Q: What surface does this nanobody cover on its target, a dinitrogenase iron-molybdenum cofactor biosynthesis domain-containing protein from a Chloroflexota bacterium?

The target: MNSRLRKMRIVFGSNDGENIVPDHMGTAEHFYIFDLFEDGSSLLVEKRGNTSPEEEEGVHGDVKKLAVAINIFEDCDVVLGRRGSPNFVRMRDNTGFQPVVTRVASFDGAMSGLARSFDEIFALVERRKRGERPSDIPIVGRGG

The starting nanobody: EVQLVESGGGLVQAGGSLRLSCVASGIDIDGQFMAWYRQPPGNERDWVATIGKHLARYADSVKGRFTVSRDNAKNTLYLQMNSLEPEDTATYYCWDFKYDIWGQGTLVTVSS

Backbone model:
């Protein structure tokens, strides 16, 4: 049964495995990869180290870090972060990744939000796989 | 200055093949996340293919007919297009994620 469920592969960056980094995800020490199923269940696929080179700090350094880090999660459908950024806009506009913003820091809270919005976000992912580039950046998580 | 320059477009009969090139300067394309897009006449730009360090992905409409690749020694990204259909008629663009830059495009016309 679970092998027939629709699923999305989610990546988020974290330094502690419990909370999504507040800054640009390219600065995270690790990327956590989960499969989220349409019934709300999830499965940890892998914890991957961030091997992006240490270069400049600031906006230019953030773009360079993400440009290398994107290859670490190239098999993912959804990129989950704490806030919108120019890099999220670049991903939204020109990549197959669906950016999603969470209002809550905790992974568990963010995944619950994704699960509640599964059909909406899955539809956006499917459009991207067909070659579309929708402009939506869904916001999930309670509070705000 | 970072530049991408596409070439290899032209007129081809349905069923034919073309190979497009995207020559990069000012950037080393080895391992870079890059893509091919196309813009049919009078339509929006559509994604065709993406190549990352380890994976290549294709839009459903071109899967099995198009292949993206790169030659790092020539600093060139390729799109091999086989079994061309009139619906493949478009201006083809290459794109680089790191610098968010586009080439000026190369026109492919597929006649029936």
């Amino acid at each position: 049964m679970n092998s027939r469920l629709r699923k999305m592969r989610i990546v988020f960056g974290s330094n502690d495995g419990e909370n999504i980094v507040p800054d640009h995800m390219g600065t995270a020490e690790h990327f956590y990869i989960f499969d989220l199923f349409e019934d709300g269940s999830s499965l940890l696929v892998e914890k991957r180290g961030n091997t992006s080179p240490e270069e400049e700090e600031g906006v230019h350094g953030d773009v360079k870090k993400l440009a290398v880090a994107i290859n670490i999660f190239e098999d993912c459908d959804v990129v989950l972060g704490r806030r919108g950024s120019p890099n999220f806009v670049r991903m939204r506009d020109n990549t197959g990744f669906q950016p999603v913003v969470t209002r809550v820091a905790s992974f568990d809270g963010a995944m619950s939000g994704l699960a509640r919005s599964f059909d909406e976000i899955f539809a956006l992912v499917e459009r991207r796989k067909r070659g579309e580039r929708p402009s939506d950046i869904p916001i999930v998580g309670r509070g705000g | 200055e970072v530049q991408l320059v596409e070439s290899g477009g032209g007129l081809v009969q349905a069923g034919g093949s073309l190979r497009l090139s995207c020559v990069a300067s000012g950037i080393d394309i080895d391992g870079q996340f890059m893509a091919w897009y196309r813009q049919p006449p009078g339509n929006e730009r559509d994604w065709v293919a993406t190549i990352g360090k380890h994976l290549a992905r294709y839009a459903d409409s071109v899967k099995g007919r198009f292949t993206v690749s790169r030659d790092n020694a020539k600093n060139t990204l390729y799109l091999q297009m086989n079994s061309l259909e009139p619906e493949d008629t478009a201006t083809y663009y290459c794109w680089d994620f790191k610098y968010d830059i586009w080439g000026q495009g190369t026109l492919v016309t597929v006649s029936s």

A: It covers a mostly helical surface, where the target's Leu66, Ala67, Ile70 and Thr95 form a largely nonpolar patch near polar Asn71, Glu74, Arg90 and Asn94. Numbering is sequential along each chain and follows no antibody scheme. All structures and binding effects here are computed, with none measured in a laboratory.

Q: What does the first round's Gly31→Glu do in the binder's CDR1?

A: It is predicted to boost binding, so this design becomes the incumbent, the base for further substitutions. Both residues hydrogen-bond through their backbone to target Asn71. Elsewhere, binder Trp47 gains packing against target Lys129 and a backbone hydrogen bond with Gly131, so the benefit may be indirect.

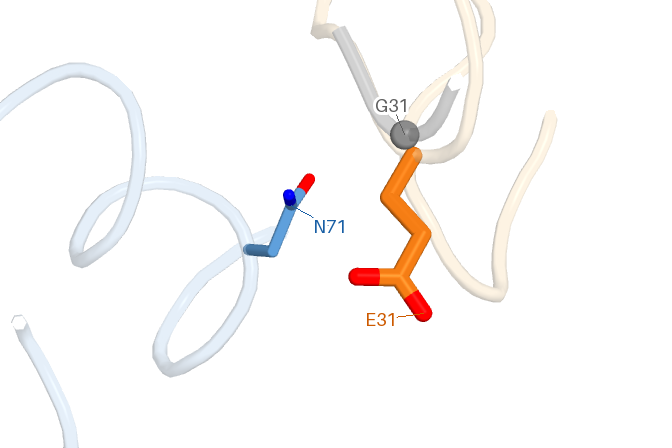
Gly31→Glu beside target Asn71, with the old residue gray, the new one orange and the target blue. Only one of the repeated predictions is pictured each time, with dashes for its possible hydrogen bonds; the text counts only contacts that most of the models share.

Q: What about Arg57→Lys + Lys98→Leu + Tyr99→Ser, spanning CDR2 and CDR3?

A: Predicted binding is stronger, and all three carry forward. Leu98 keeps the backbone hydrogen bond to target Arg90 and extends its packing from Ala67 to Val63 and Lys64, a plausible fit for a nonpolar side chain. Lys57 bonds to the backbone of target Glu74, replacing arginine's contacts with Asp75 and Cys76 and its salt bridge to Asp77. Ser99 grazes target Arg90, where tyrosine has no lasting contact. No single substitution can be credited.

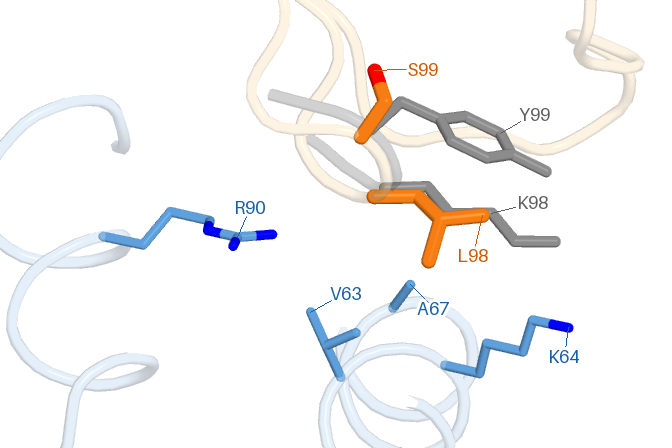
Lys98→Leu + Tyr99→Ser with target Val63, Lys64, Ala67 and Arg90.

Q: How does Ser99→Arg fare?

A: Predicted binding is much weaker. Serine only brushes target Arg90, and the variant has no reliable placement on the target. Repulsion between the arginines is one possible cause.

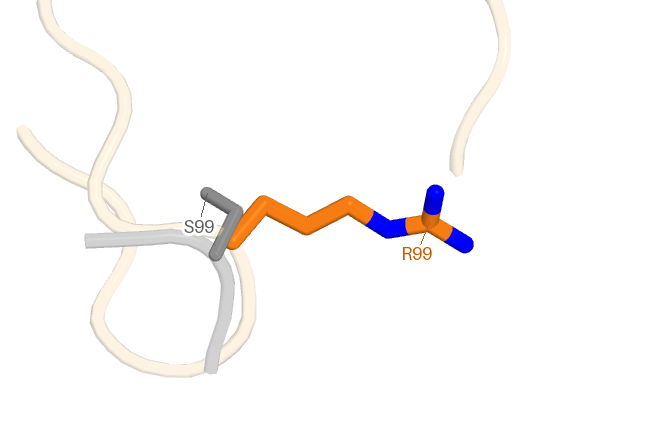
Ser99→Arg, with no target residue near enough to draw.

Q: And Gly52→Leu, in CDR2?

A: It is predicted to diminish binding sharply. Glycine sits just within reach of target Asn71 and Glu74. The variant's binding geometry is uncertain, but there may be no room for leucine here.

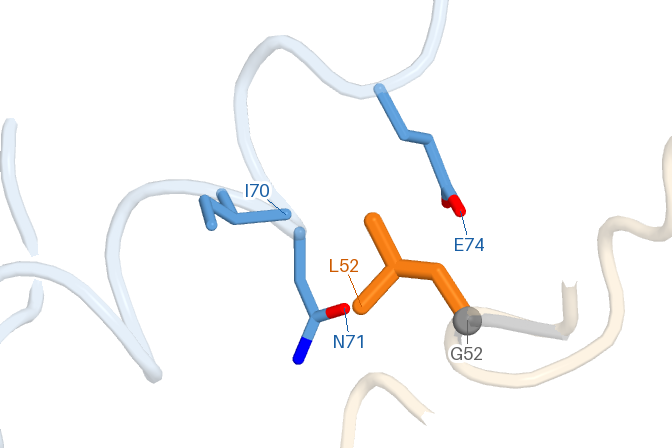
Gly52→Leu laid onto the incumbent's pose, near target Ile70, Asn71 and Glu74.

Q: What comes of Leu98→Tyr in CDR3?

A: Predicted binding is weaker. Tyrosine still packs against target Val63 but loses Lys64, Ala67 and the backbone bond to Arg90. Its ring seems to fit this helix less well than leucine.

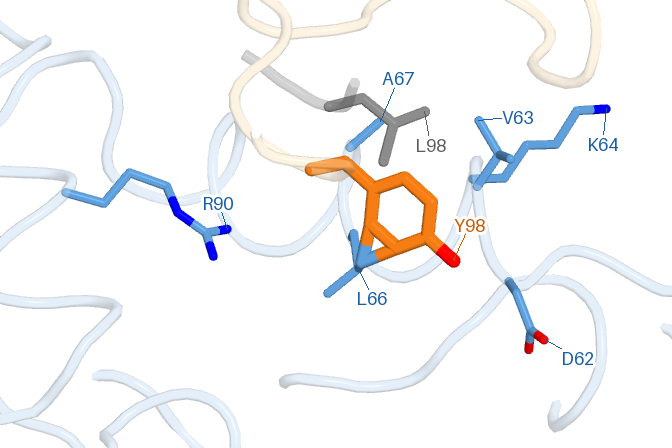
Leu98→Tyr among target residues including Val63, Lys64, Ala67 and Arg90.

Q: What happens with Phe33→Trp in CDR1?

A: Predicted binding is far weaker. Either ring lies against the target's Ile70, Thr95 and Phe97, so the contacts do not explain the drop. The larger ring might strain the fit.

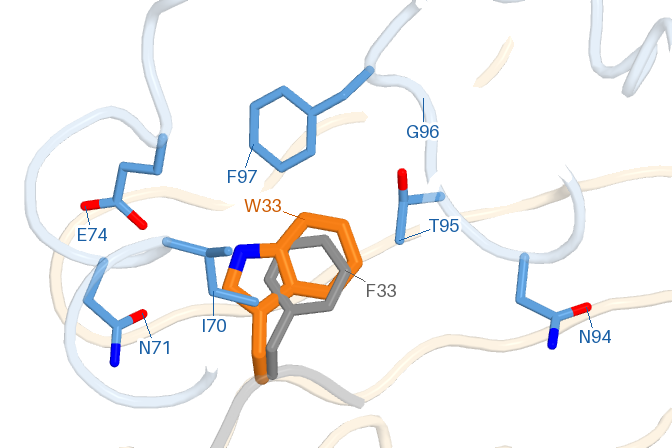
Phe33→Trp facing target residues including Ile70, Thr95 and Phe97.

Q: And Trp95→Tyr, in the binder's CDR3?

A: This substitution is predicted to boost binding and joins the incumbent. Tryptophan rests against target Arg90, Asn94 and Thr95, whereas tyrosine packs against Asn94 and hydrogen-bonds to it, perhaps suiting that polar amide better. Binder Asp60 also gains a backbone bond with target Lys129, while binder Tyr37 and Trp102 stop packing against Asn94.

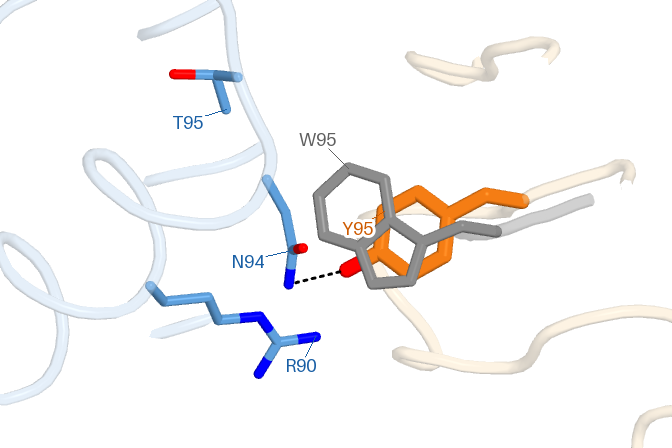
Trp95→Tyr with target Arg90, Asn94 and Thr95.

Q: What does Phe97→Lys do in the same loop?

A: It is predicted to diminish binding greatly. The binder's phenylalanine nestles against target Leu66, Ala67, Ile70, Arg90 and Thr95, and its backbone bonds to Arg90. The lysine variant finds no dependable pose, probably because a charge is ill suited to this largely nonpolar patch.

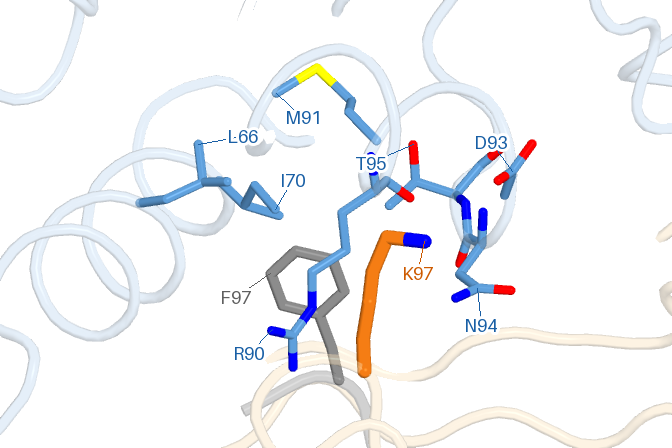
Phe97→Lys laid onto the incumbent's pose, near target Leu66, Ile70, Arg90 and Thr95.

Q: How about Leu55→Phe in CDR2?

A: Predicted binding is essentially unchanged, and leucine stays. Phenylalanine packs against target Asn71 and Glu74, giving up leucine's Asp75 contact and backbone bond to Glu74. Binder Lys57 gains a salt bridge to Glu74, but binder Glu31 and His54 lose their backbone bonds, and binder Phe33 loses contact with target Phe97. The gains and losses may cancel.

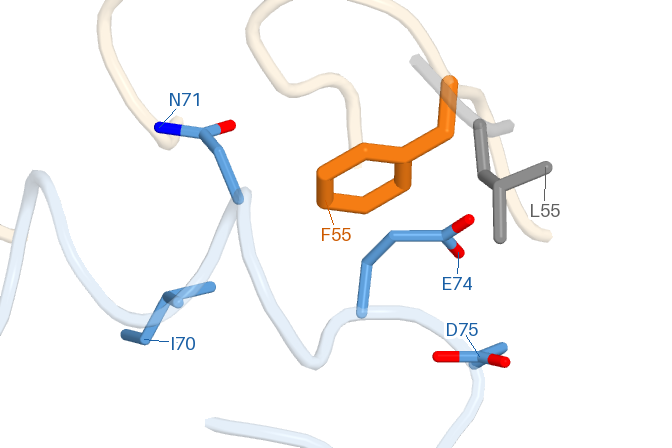
Leu55→Phe with target Ile70, Asn71, Glu74 and Asp75.

Q: What is the result of Leu55→Ile + Tyr95→Met + Phe97→Tyr?

A: Predicted binding is much weaker, and no trustworthy complex emerges. In the incumbent, these positions meet target Glu74 and Asp75, Asn94, and the nonpolar patch, respectively. Removing the hydroxyl near Asn94 or adding one to the patch could hurt, but this round cannot separate the three changes.

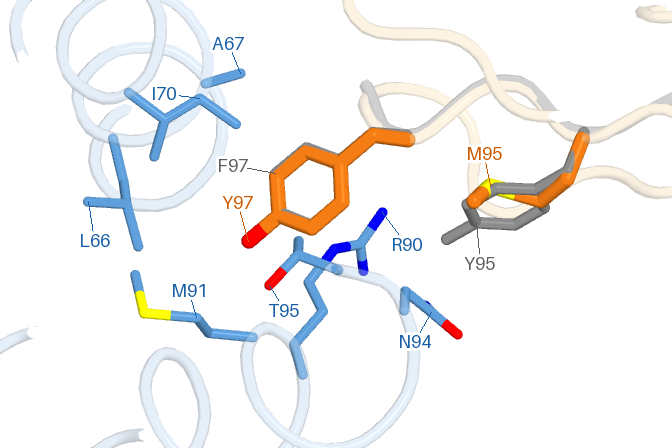
Tyr95→Met + Phe97→Tyr near target residues including Leu66, Ile70, Arg90 and Asn94.

Q: And Lys53→Asn, in CDR2?

A: It is predicted to diminish binding substantially. Asparagine retains the packing and backbone bond with target Asn71 but loses the backbone bond to Glu74. Binder Leu98 also loses its bond to target Arg90, suggesting a shift that reaches CDR3.

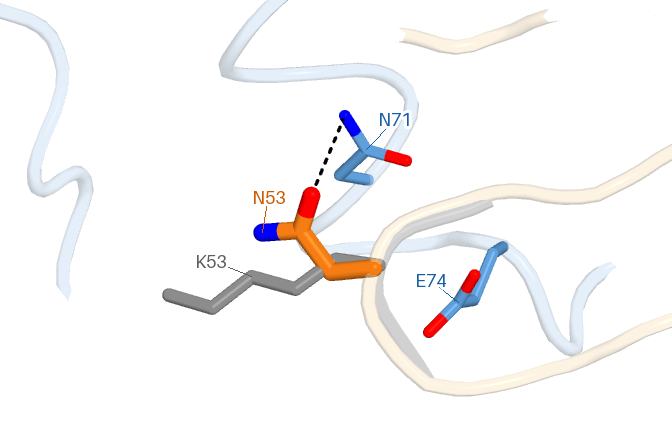
Lys53→Asn beside target Asn71 and Glu74.

Q: How does His54→Met + Leu55→Ala + Phe97→Tyr turn out?

A: Predicted binding is far weaker, with the variant's position unresolved. The incumbent's His54 and Leu55 both hold target Glu74 through packing and backbone bonds, which these substitutions may disturb. Phe97→Tyr at the nonpolar patch is shared with the previous combination, making it a suspect, though neither round isolates it.

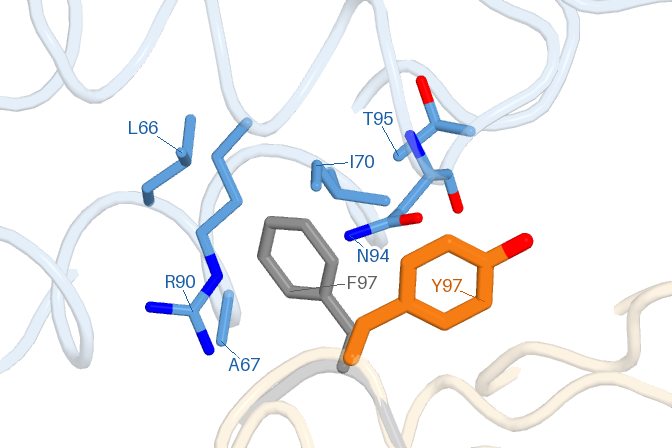
Phe97→Tyr laid onto the incumbent's pose, near target Leu66, Ala67, Ile70 and Arg90.

Q: What does Ser99→Arg do now that the incumbent carries Tyr95?

A: Predicted binding is again weaker, though less drastically. Arginine, like serine, only skims target Arg90, while binder Phe33 loses its packing against target Phe97. Charge repulsion would fit both rounds, but the contacts do not establish it.

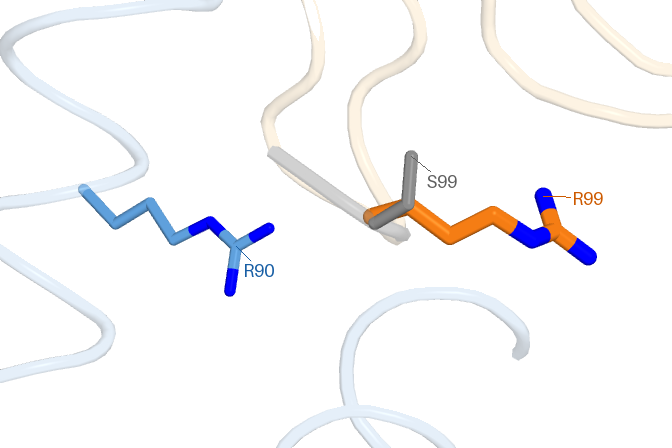
Ser99→Arg beside target Arg90.

Q: What about Leu98→Ile?

A: It is predicted to diminish binding. Isoleucine keeps target Val63, Ala67 and the backbone bond to Arg90 but loses Lys64, and binder Phe97 loses contact with Ala67. Together with the tyrosine result, this suggests that shape matters here as well as hydrophobicity.

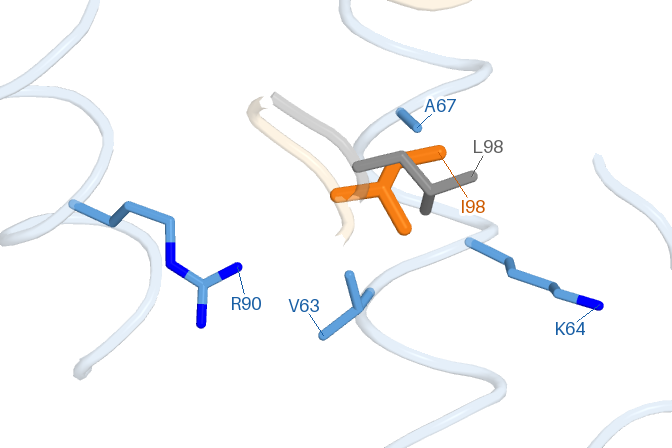
Leu98→Ile with target Val63, Lys64, Ala67 and Arg90.

Q: How does Lys53→Tyr fare?

A: Predicted binding is much weaker. Lysine packs against target Asn71 and bonds through its backbone to Asn71 and Glu74, whereas the variant cannot be placed with confidence. Since asparagine also does poorly, a long, flexible or positive side chain may suit this acidic neighborhood.

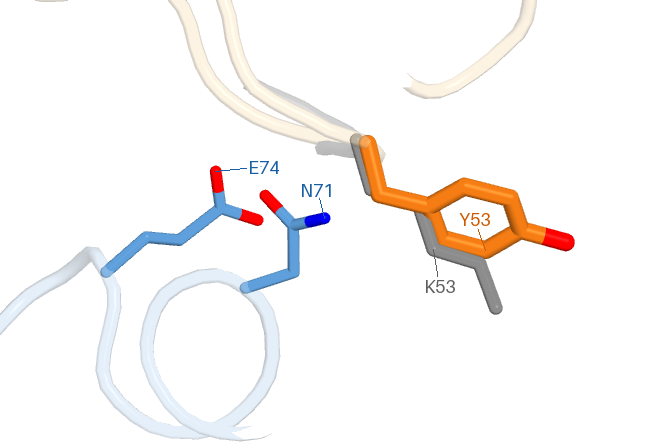
Lys53→Tyr beside target Asn71 and Glu74.

Q: And Tyr58→Phe, in CDR2?

A: Predicted binding is about the same, so tyrosine remains. Both rings make only glancing contact with target Lys129, suggesting that the hydroxyl contributes little.

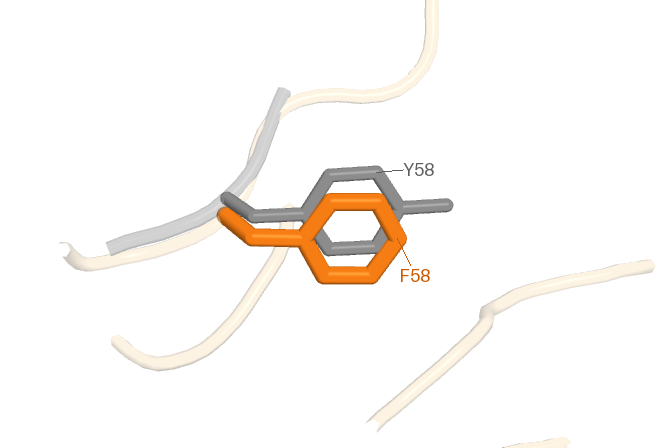
Tyr58→Phe, with no target residue near enough to draw.

Q: Which design comes out ahead overall?

A: The one carrying Gly31→Glu + Arg57→Lys + Trp95→Tyr + Lys98→Leu + Tyr99→Ser. Its predicted binding is far stronger than the starting design's, and its interface is modelled with moderate confidence.

Its sequence: EVQLVESGGGLVQAGGSLRLSCVASGIDIDEQFMAWYRQPPGNERDWVATIGKHLAKYADSVKGRFTVSRDNAKNTLYLQMNSLEPEDTATYYCYDFLSDIWGQGTLVTVSS

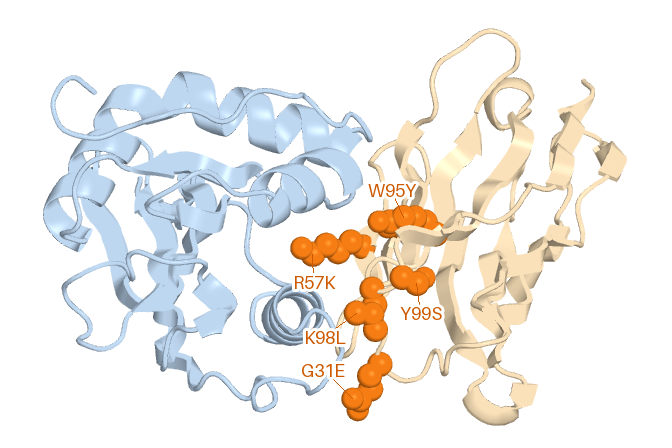
The whole final complex, with the target pale blue, the binder pale orange and side chains that differ from the start as orange spheres.

Q: So what does this target want from a binder?

A: The predictions favor phenylalanines at binder positions 33 and 97 against the patch around target Ile70, and leucine at 98 against target Val63, Lys64 and Ala67. They favor tyrosine at binder position 95, hydrogen-bonded to target Asn94. In CDR2, they favor a tiny Gly52 and a long Lys53, with the backbone of residues 53 to 55 bonded to target Glu74. Framework Tyr37, Trp47 and Asp60 extend the interface toward target Lys129, Gly131 and Arg133, though no round varies them.

They disfavor extra bulk at binder positions 33 and 52, asparagine or tyrosine at 53, lysine and possibly tyrosine at 97, tyrosine or isoleucine at 98, and arginine at 99 near target Arg90. Binder positions 55 and 58 each accept phenylalanine with little predicted change.